Substitutions in a nanobody directed at a bacterial metal-dependent hydrolase

This site on a bacterial metal-dependent hydrolase poses a problem of mixed chemistry. Aromatic and aliphatic side chains from helices and loops lie among arginines and acidic residues, so a binder must cover nonpolar surface without stranding charges or backbone polar groups. The binder is a 125-residue nanobody. All structures and effects described here are computational predictions, and binding has not been measured.

Target sequence: MIDTNVSLFRWPFRRLIGDDPAELVARLRKKGVKQAWAASFEGLFCRDVAGVNARLAAACREHGRNFLVPFGCVNPKLPGWQEDLRRCHEIHHMPGIRLHPNYHGYTLADPAFAELVRMAAGRGMLVQIALSMEDPRTQFPLMQVPPVDPTPLADLLPQFPKLRLVLLNAGYWGGAVTPHIRNIREAGNAWFDIAMNERVGGLARLIDETSSARVVFGSHYPFFYFESALLKVRGAGIPHDQELAITEGNARALLNDHA

Starting nanobody: QVQLVETGGGLVQAGGSLRLSCAASGRTISNYAVAWFRQAPGTEREFVALIFDRGIAAYADSVKGRFVISRDNDKNMAYLQMNSLKSEDTAIYYCGAVEDVNLDYLYSVEGYDYWGQGTQVTVSS

Residues are numbered sequentially along each chain, not by an antibody scheme. In the starting model, the binder's CDR2 lies against target Phe13, Phe45, Tyr103 and Val145, while CDR3 meets Pro12, Glu42, Phe45 and Cys46. Both CDR1 and CDR2 engage target Arg47. Substitutions always refer to the binder, and each design is built on and compared with the incumbent, the best design so far.

With Leu103→Ile/Asp104→Trp, the binder's predicted hold on the target loosens greatly. In CDR3, Leu103 rests on target Glu42, Phe45 and Cys46, and Asp104 grazes Arg10. The variant cannot be placed reliably, so its contacts are unknown. Either the shifted branch point of isoleucine or the bulk of tryptophan could be responsible.

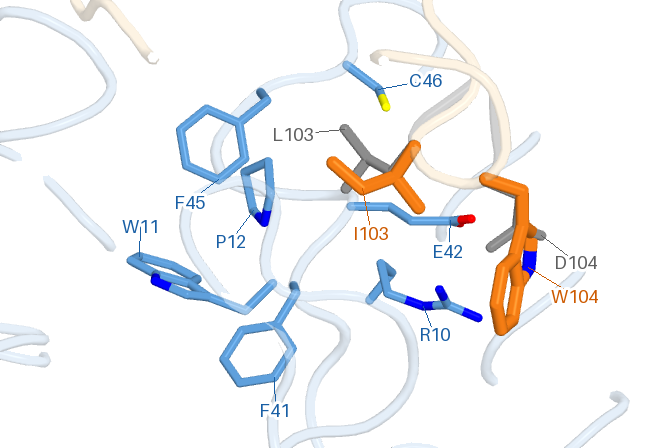
Leu103→Ile/Asp104→Trp near target Arg10, Glu42, Phe45 and Cys46, with old side chains in gray, new ones in orange and target residues in blue. Dashes in these pictures mark polar contacts in a single prediction; the description keeps to bonds found in a majority of the models.

For Asn31→Asp/Tyr59→Trp/Asp100→Ser/Tyr107→Trp, predicted affinity falls sharply. In the incumbent, Asn31 of CDR1 hydrogen-bonds to target Arg47, Tyr59 of CDR2 lies against Met143, and Asp100 of CDR3 brushes Asp48. Tyr107, also in CDR3, rests on target Pro12 and hydrogen-bonds to its backbone. No dependable complex emerges, and the loss cannot be assigned among the four substitutions.

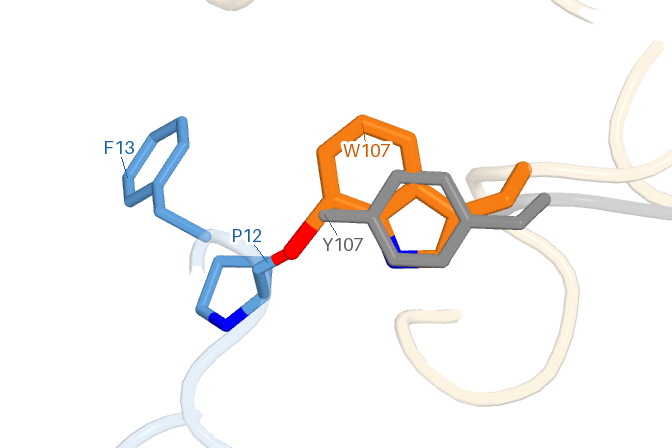
Tyr107→Trp beside target Pro12 and Phe13.

The Tyr107→Ile design is set aside, as it is predicted to bind far worse. This single substitution is enough to leave the binding mode unresolved. Isoleucine has neither a flat ring to lay against target Pro12 nor a hydroxyl to offer its backbone, which suggests that nonpolar bulk alone is insufficient here.

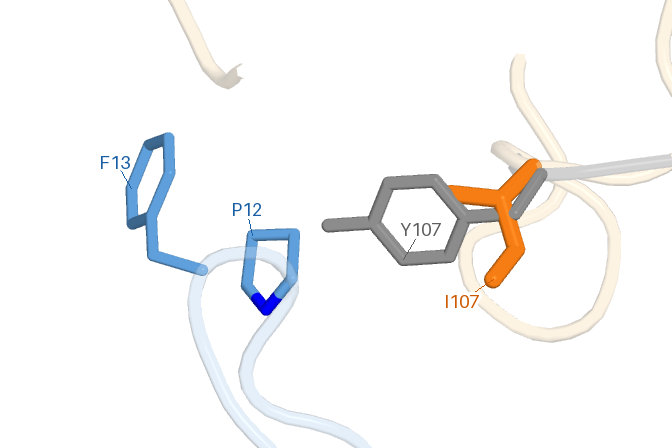
Tyr107→Ile beside target Pro12 and Phe13.

Taken alone, Asp100→Asn is expected to bind more tightly than the incumbent, which it replaces. Binder Asp100 only skims target Asp48, and Asn100 is similarly peripheral, lightly touching Arg47 and Asp48. The likely benefit is electrostatic: the amide keeps the size and polarity of aspartate while removing a negative charge beside another carboxylate.

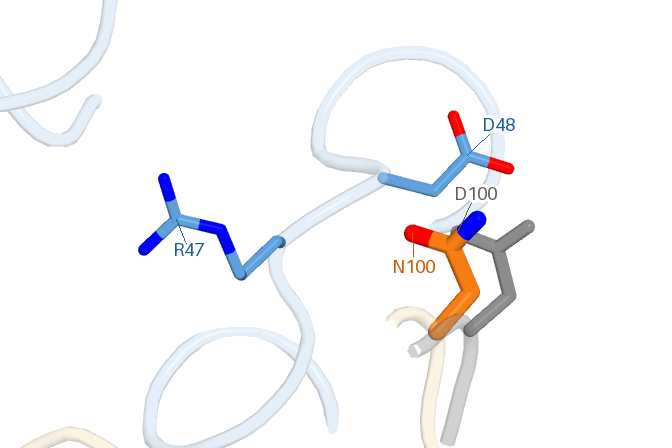
Asp100→Asn near target Arg47 and Asp48.

Tyr59→Phe is predicted to leave the binder about as able to bind as before, and the incumbent stands. Tyr59 makes only marginal contact with target Met143 in the incumbent, whereas Phe59 settles against Leu142. The hydroxyl appears dispensable beside these nonpolar residues, but removing it offers no evident advantage.

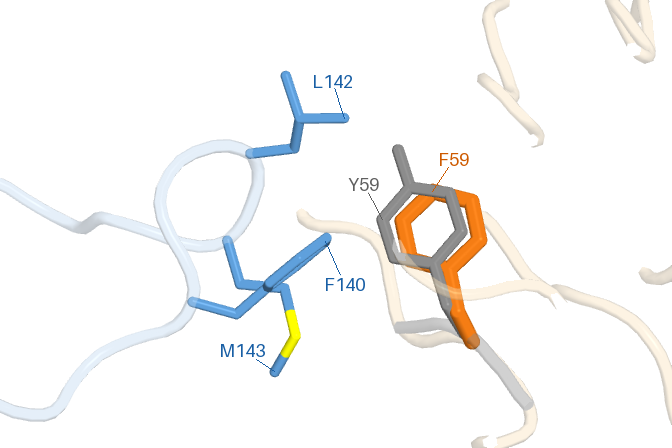
Tyr59→Phe near target Phe140, Leu142 and Met143.

Asn31→Leu/Phe52→Ile/Arg54→Pro/Ile56→Val greatly weakens predicted affinity. In the incumbent's CDR2, Phe52 contacts target Phe13 and Phe45, Ile56 contacts Phe13, Tyr103 and Val145, and Arg54 hydrogen-bonds to the backbone of His104. The variant has no credible placement. It shrinks two nonpolar side chains, removes the amide facing target Arg47 and constrains the loop with proline, any of which could contribute.

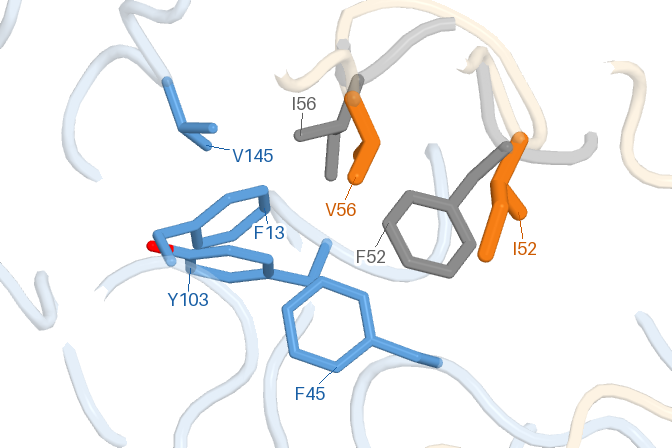
Ile56→Val/Phe52→Ile near target Phe13, Phe45, Tyr103 and Val145.

With Ala57→Leu/Tyr59→Phe, the modelled hold on the target becomes much looser, and no reliable complex is obtained. Both CDR2 positions are peripheral, with Ala57 grazing target Phe13 and Met143 and Tyr59 grazing Met143. Since Phe59 alone is neutral, the cost seems to come from Leu57 in this particular context or from the pairing. The sparse contacts do not explain it.

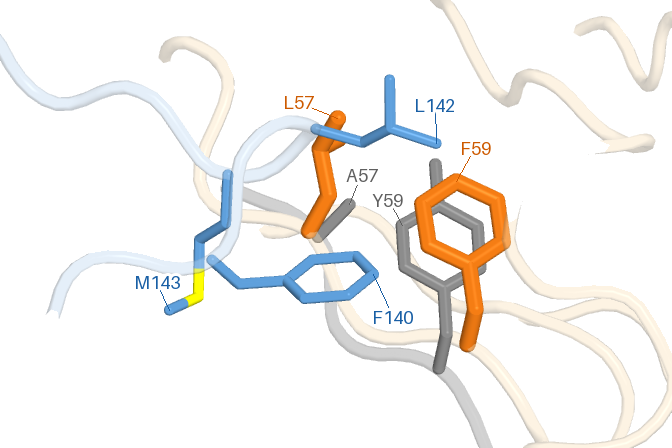
Ala57→Leu/Tyr59→Phe near target Phe140, Leu142 and Met143.

For Asp53→Trp/Arg54→Gln/Ala57→Lys/Asp104→Tyr, computed affinity rises, and this design becomes the incumbent. In CDR2, position 53 gives up a salt bridge to target Arg47, but the tryptophan lies against Arg47 and Leu78 and hydrogen-bonds to the backbone of Phe45. Position 54 exchanges its hydrogen bond to the target His104 backbone for bonds to the backbones of Leu44 and Tyr103. Lys57 remains peripheral, while Tyr104 turns a glancing contact with target Arg10 into close packing.

Nearby, binder Ile56 gains target Phe45, and binder Leu103 gains Arg10 while losing Cys46. Aromatic rings pair well with arginine, and backbone groups offer geometrically well-defined hydrogen-bond partners. Both features plausibly help, although no substitution can be credited separately.

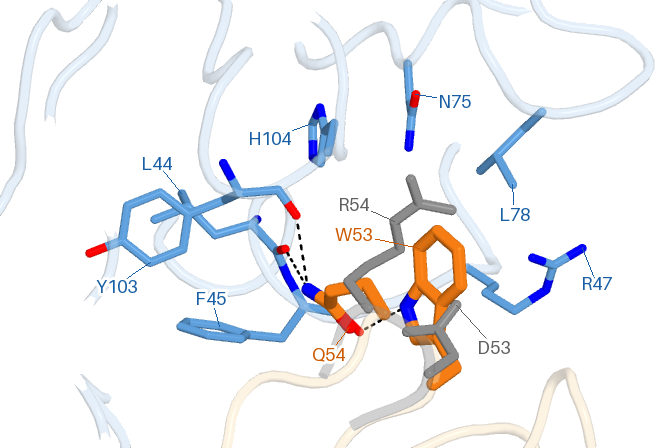
Asp53→Trp/Arg54→Gln near target Leu44, Phe45, Arg47, Leu78, Tyr103 and His104.

The Ile56→Leu/Asn100→Tyr/Leu103→Tyr/Tyr107→Met design is dropped, with far weaker predicted binding and no trustworthy arrangement of the two chains. In the incumbent, Ile56 touches four nonpolar or aromatic target residues, Leu103 fits among target Arg10, Pro12, Glu42 and Phe45, and Asn100 brushes Asp48. Losing the ring at binder position 107 may be costly, as it appears to be with isoleucine, but the two new tyrosines could also crowd the interface.

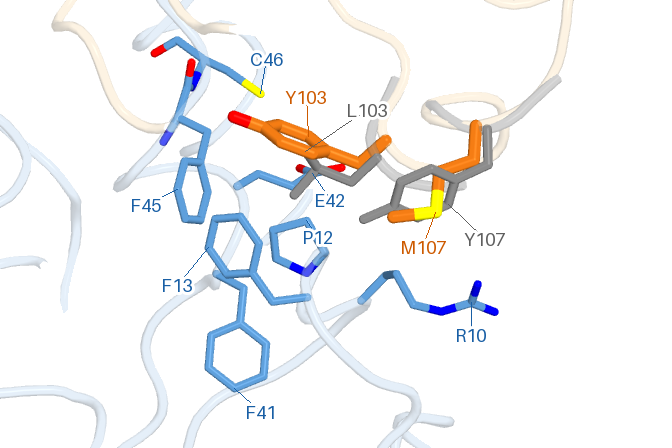
Leu103→Tyr/Tyr107→Met near target Arg10, Pro12, Phe13, Glu42 and Phe45.

Taken together, Trp53→Asn/Gln54→Val is expected to bind far less tightly than the incumbent. The variant's contacts cannot be determined. Asparagine offers little surface to cover target Arg47 and Leu78, and the valine side chain cannot hydrogen-bond to the backbones of target Leu44 and Tyr103. The result suggests that at least one of these two CDR2 positions matters substantially.

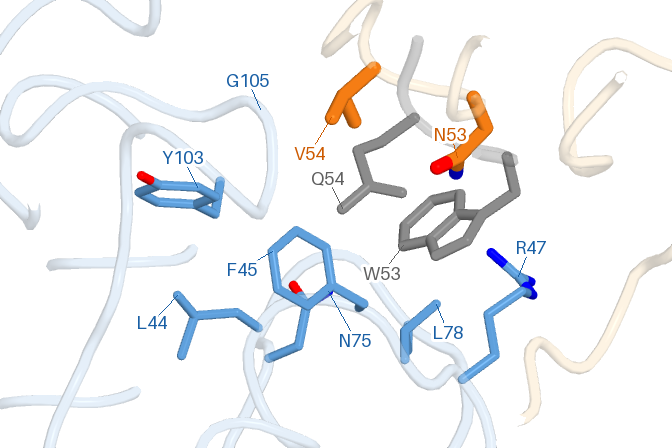
Gln54→Val/Trp53→Asn near target Leu44, Phe45, Arg47, Leu78 and Tyr103.

Asn31→Asp/Lys57→Leu is predicted to leave the binder better able to bind, and both substitutions are carried forward. Position 31 stays against target Arg47, with a salt bridge replacing the hydrogen bond. Leu57, like lysine, only skims target Phe13, Leu142 and Met143. In CDR3, Asn100 gains a hydrogen bond to the backbone of target Asp48, and Val101 gains contact with Phe45.

Restoring a charged partner to target Arg47 is an attractive explanation, but it is not tested in isolation. Asp31 and Leu57 each also occur in an earlier, much poorer design, so their effects evidently depend on the accompanying residues.

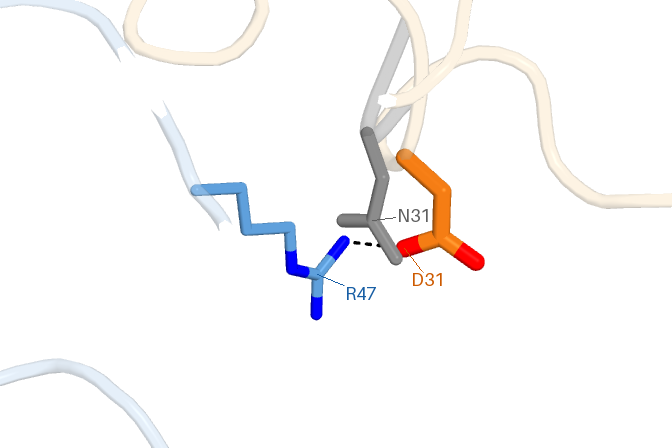
Asn31→Asp beside target Arg47.

Phe52→Asp/Leu106→Ser severely weakens predicted affinity, leaving no convincing complex. Binder Phe52 sits against target Pro12, Phe13 and Phe45, whereas Leu106 of CDR3 has only slight contact with Pro12. A carboxylate among these rings would be costly to desolvate, making position 52 the likelier cause, though Leu106 may also support its own loop.

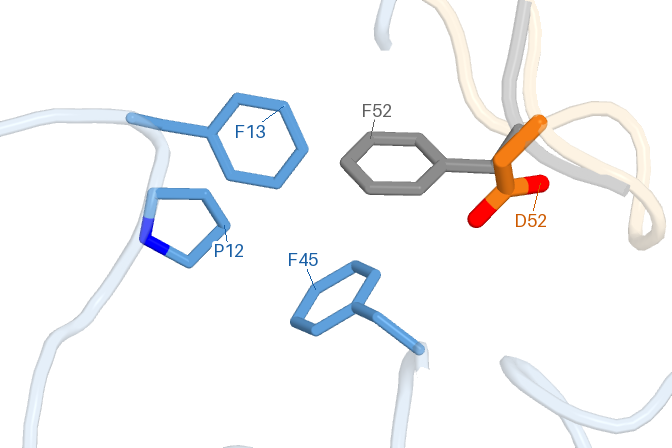
Phe52→Asp near target Pro12, Phe13 and Phe45.

With Trp53→Arg/Gln54→Asn/Ala58→Leu/Tyr104→Glu, the predicted hold loosens drastically, and the binder's position is uncertain. Arg53 would bring positive charge toward target Arg47, and Asn54 may be too short to reach the backbone partners of glutamine. Leu58 adds bulk where alanine already meets target Phe13. Glu104 could in principle pair with target Arg10, but it removes the ring that lies there. These possible effects cannot be separated.

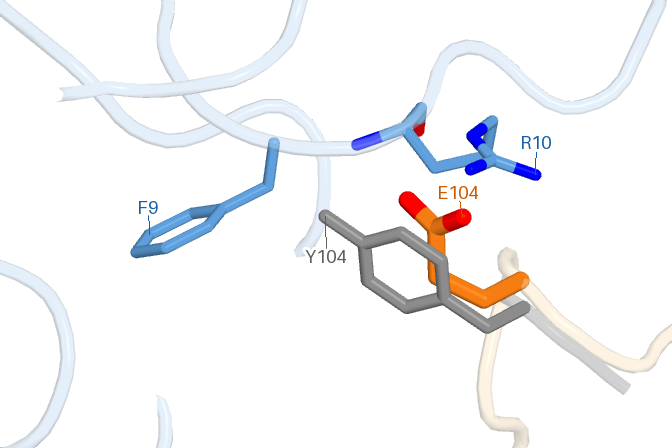
Tyr104→Glu near target Phe9 and Arg10.

For Tyr107→Arg, computed affinity falls relative to the incumbent. Arginine only grazes target Pro12 and Phe13, losing both the close packing on Pro12 and the hydrogen bond to its backbone. Binder Asn100 also loses its bond to target Asp48, and Val101 its contact with Phe45. Tyr107 may therefore help to position the rest of CDR3.

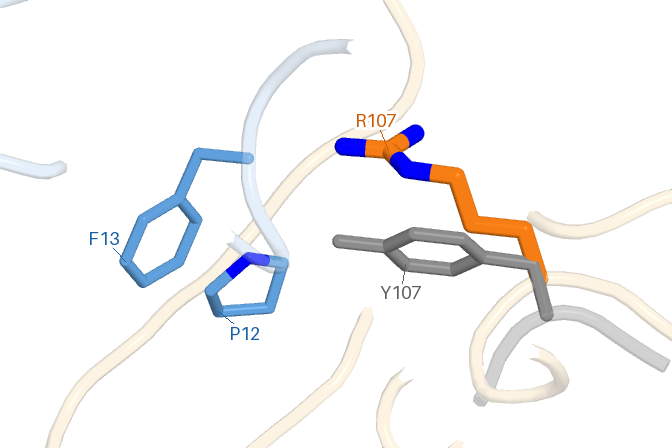
Tyr107→Arg beside target Pro12 and Phe13.

The best design overall carries Asn31→Asp/Asp53→Trp/Arg54→Gln/Ala57→Leu/Asp100→Asn/Asp104→Tyr. Its interface is modelled with confidence, and it is predicted to bind far better than the starting nanobody.

Final nanobody: QVQLVETGGGLVQAGGSLRLSCAASGRTISDYAVAWFRQAPGTEREFVALIFWQGILAYADSVKGRFVISRDNDKNMAYLQMNSLKSEDTAIYYCGAVENVNLYYLYSVEGYDYWGQGTQVTVSS

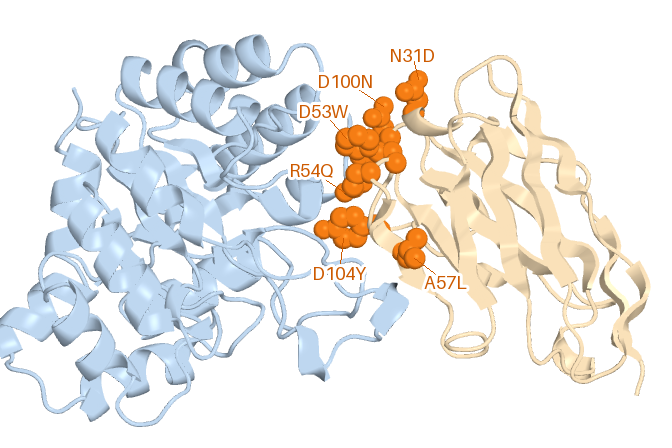
The whole final complex, with the target in pale blue, the binder in pale orange and side chains that differ from the start as orange spheres.

The predictions favor a nonpolar core of binder Phe52, Ile56, Ala58, Val101 and Leu103 over the target surface around Phe13 and Phe45, with Tyr59 and framework Lys64 meeting target Phe140. Around this core, they favor aromatic rings at binder positions 53 and 104 against target Arg47 and Arg10, glutamine at 54 to reach the target backbone, and an acid at 31 to pair with Arg47. Most of these preferences rest on combined substitutions. The isolated evidence supports a neutral amide at binder position 100 beside target Asp48, tyrosine at 107 against Pro12, and either tyrosine or phenylalanine at 59. The predictions argue against restoring the acid at 100 or replacing Tyr107 with an aliphatic or basic side chain and, less directly, against shrinking or charging the core or stripping the ring and amide from positions 53 and 54.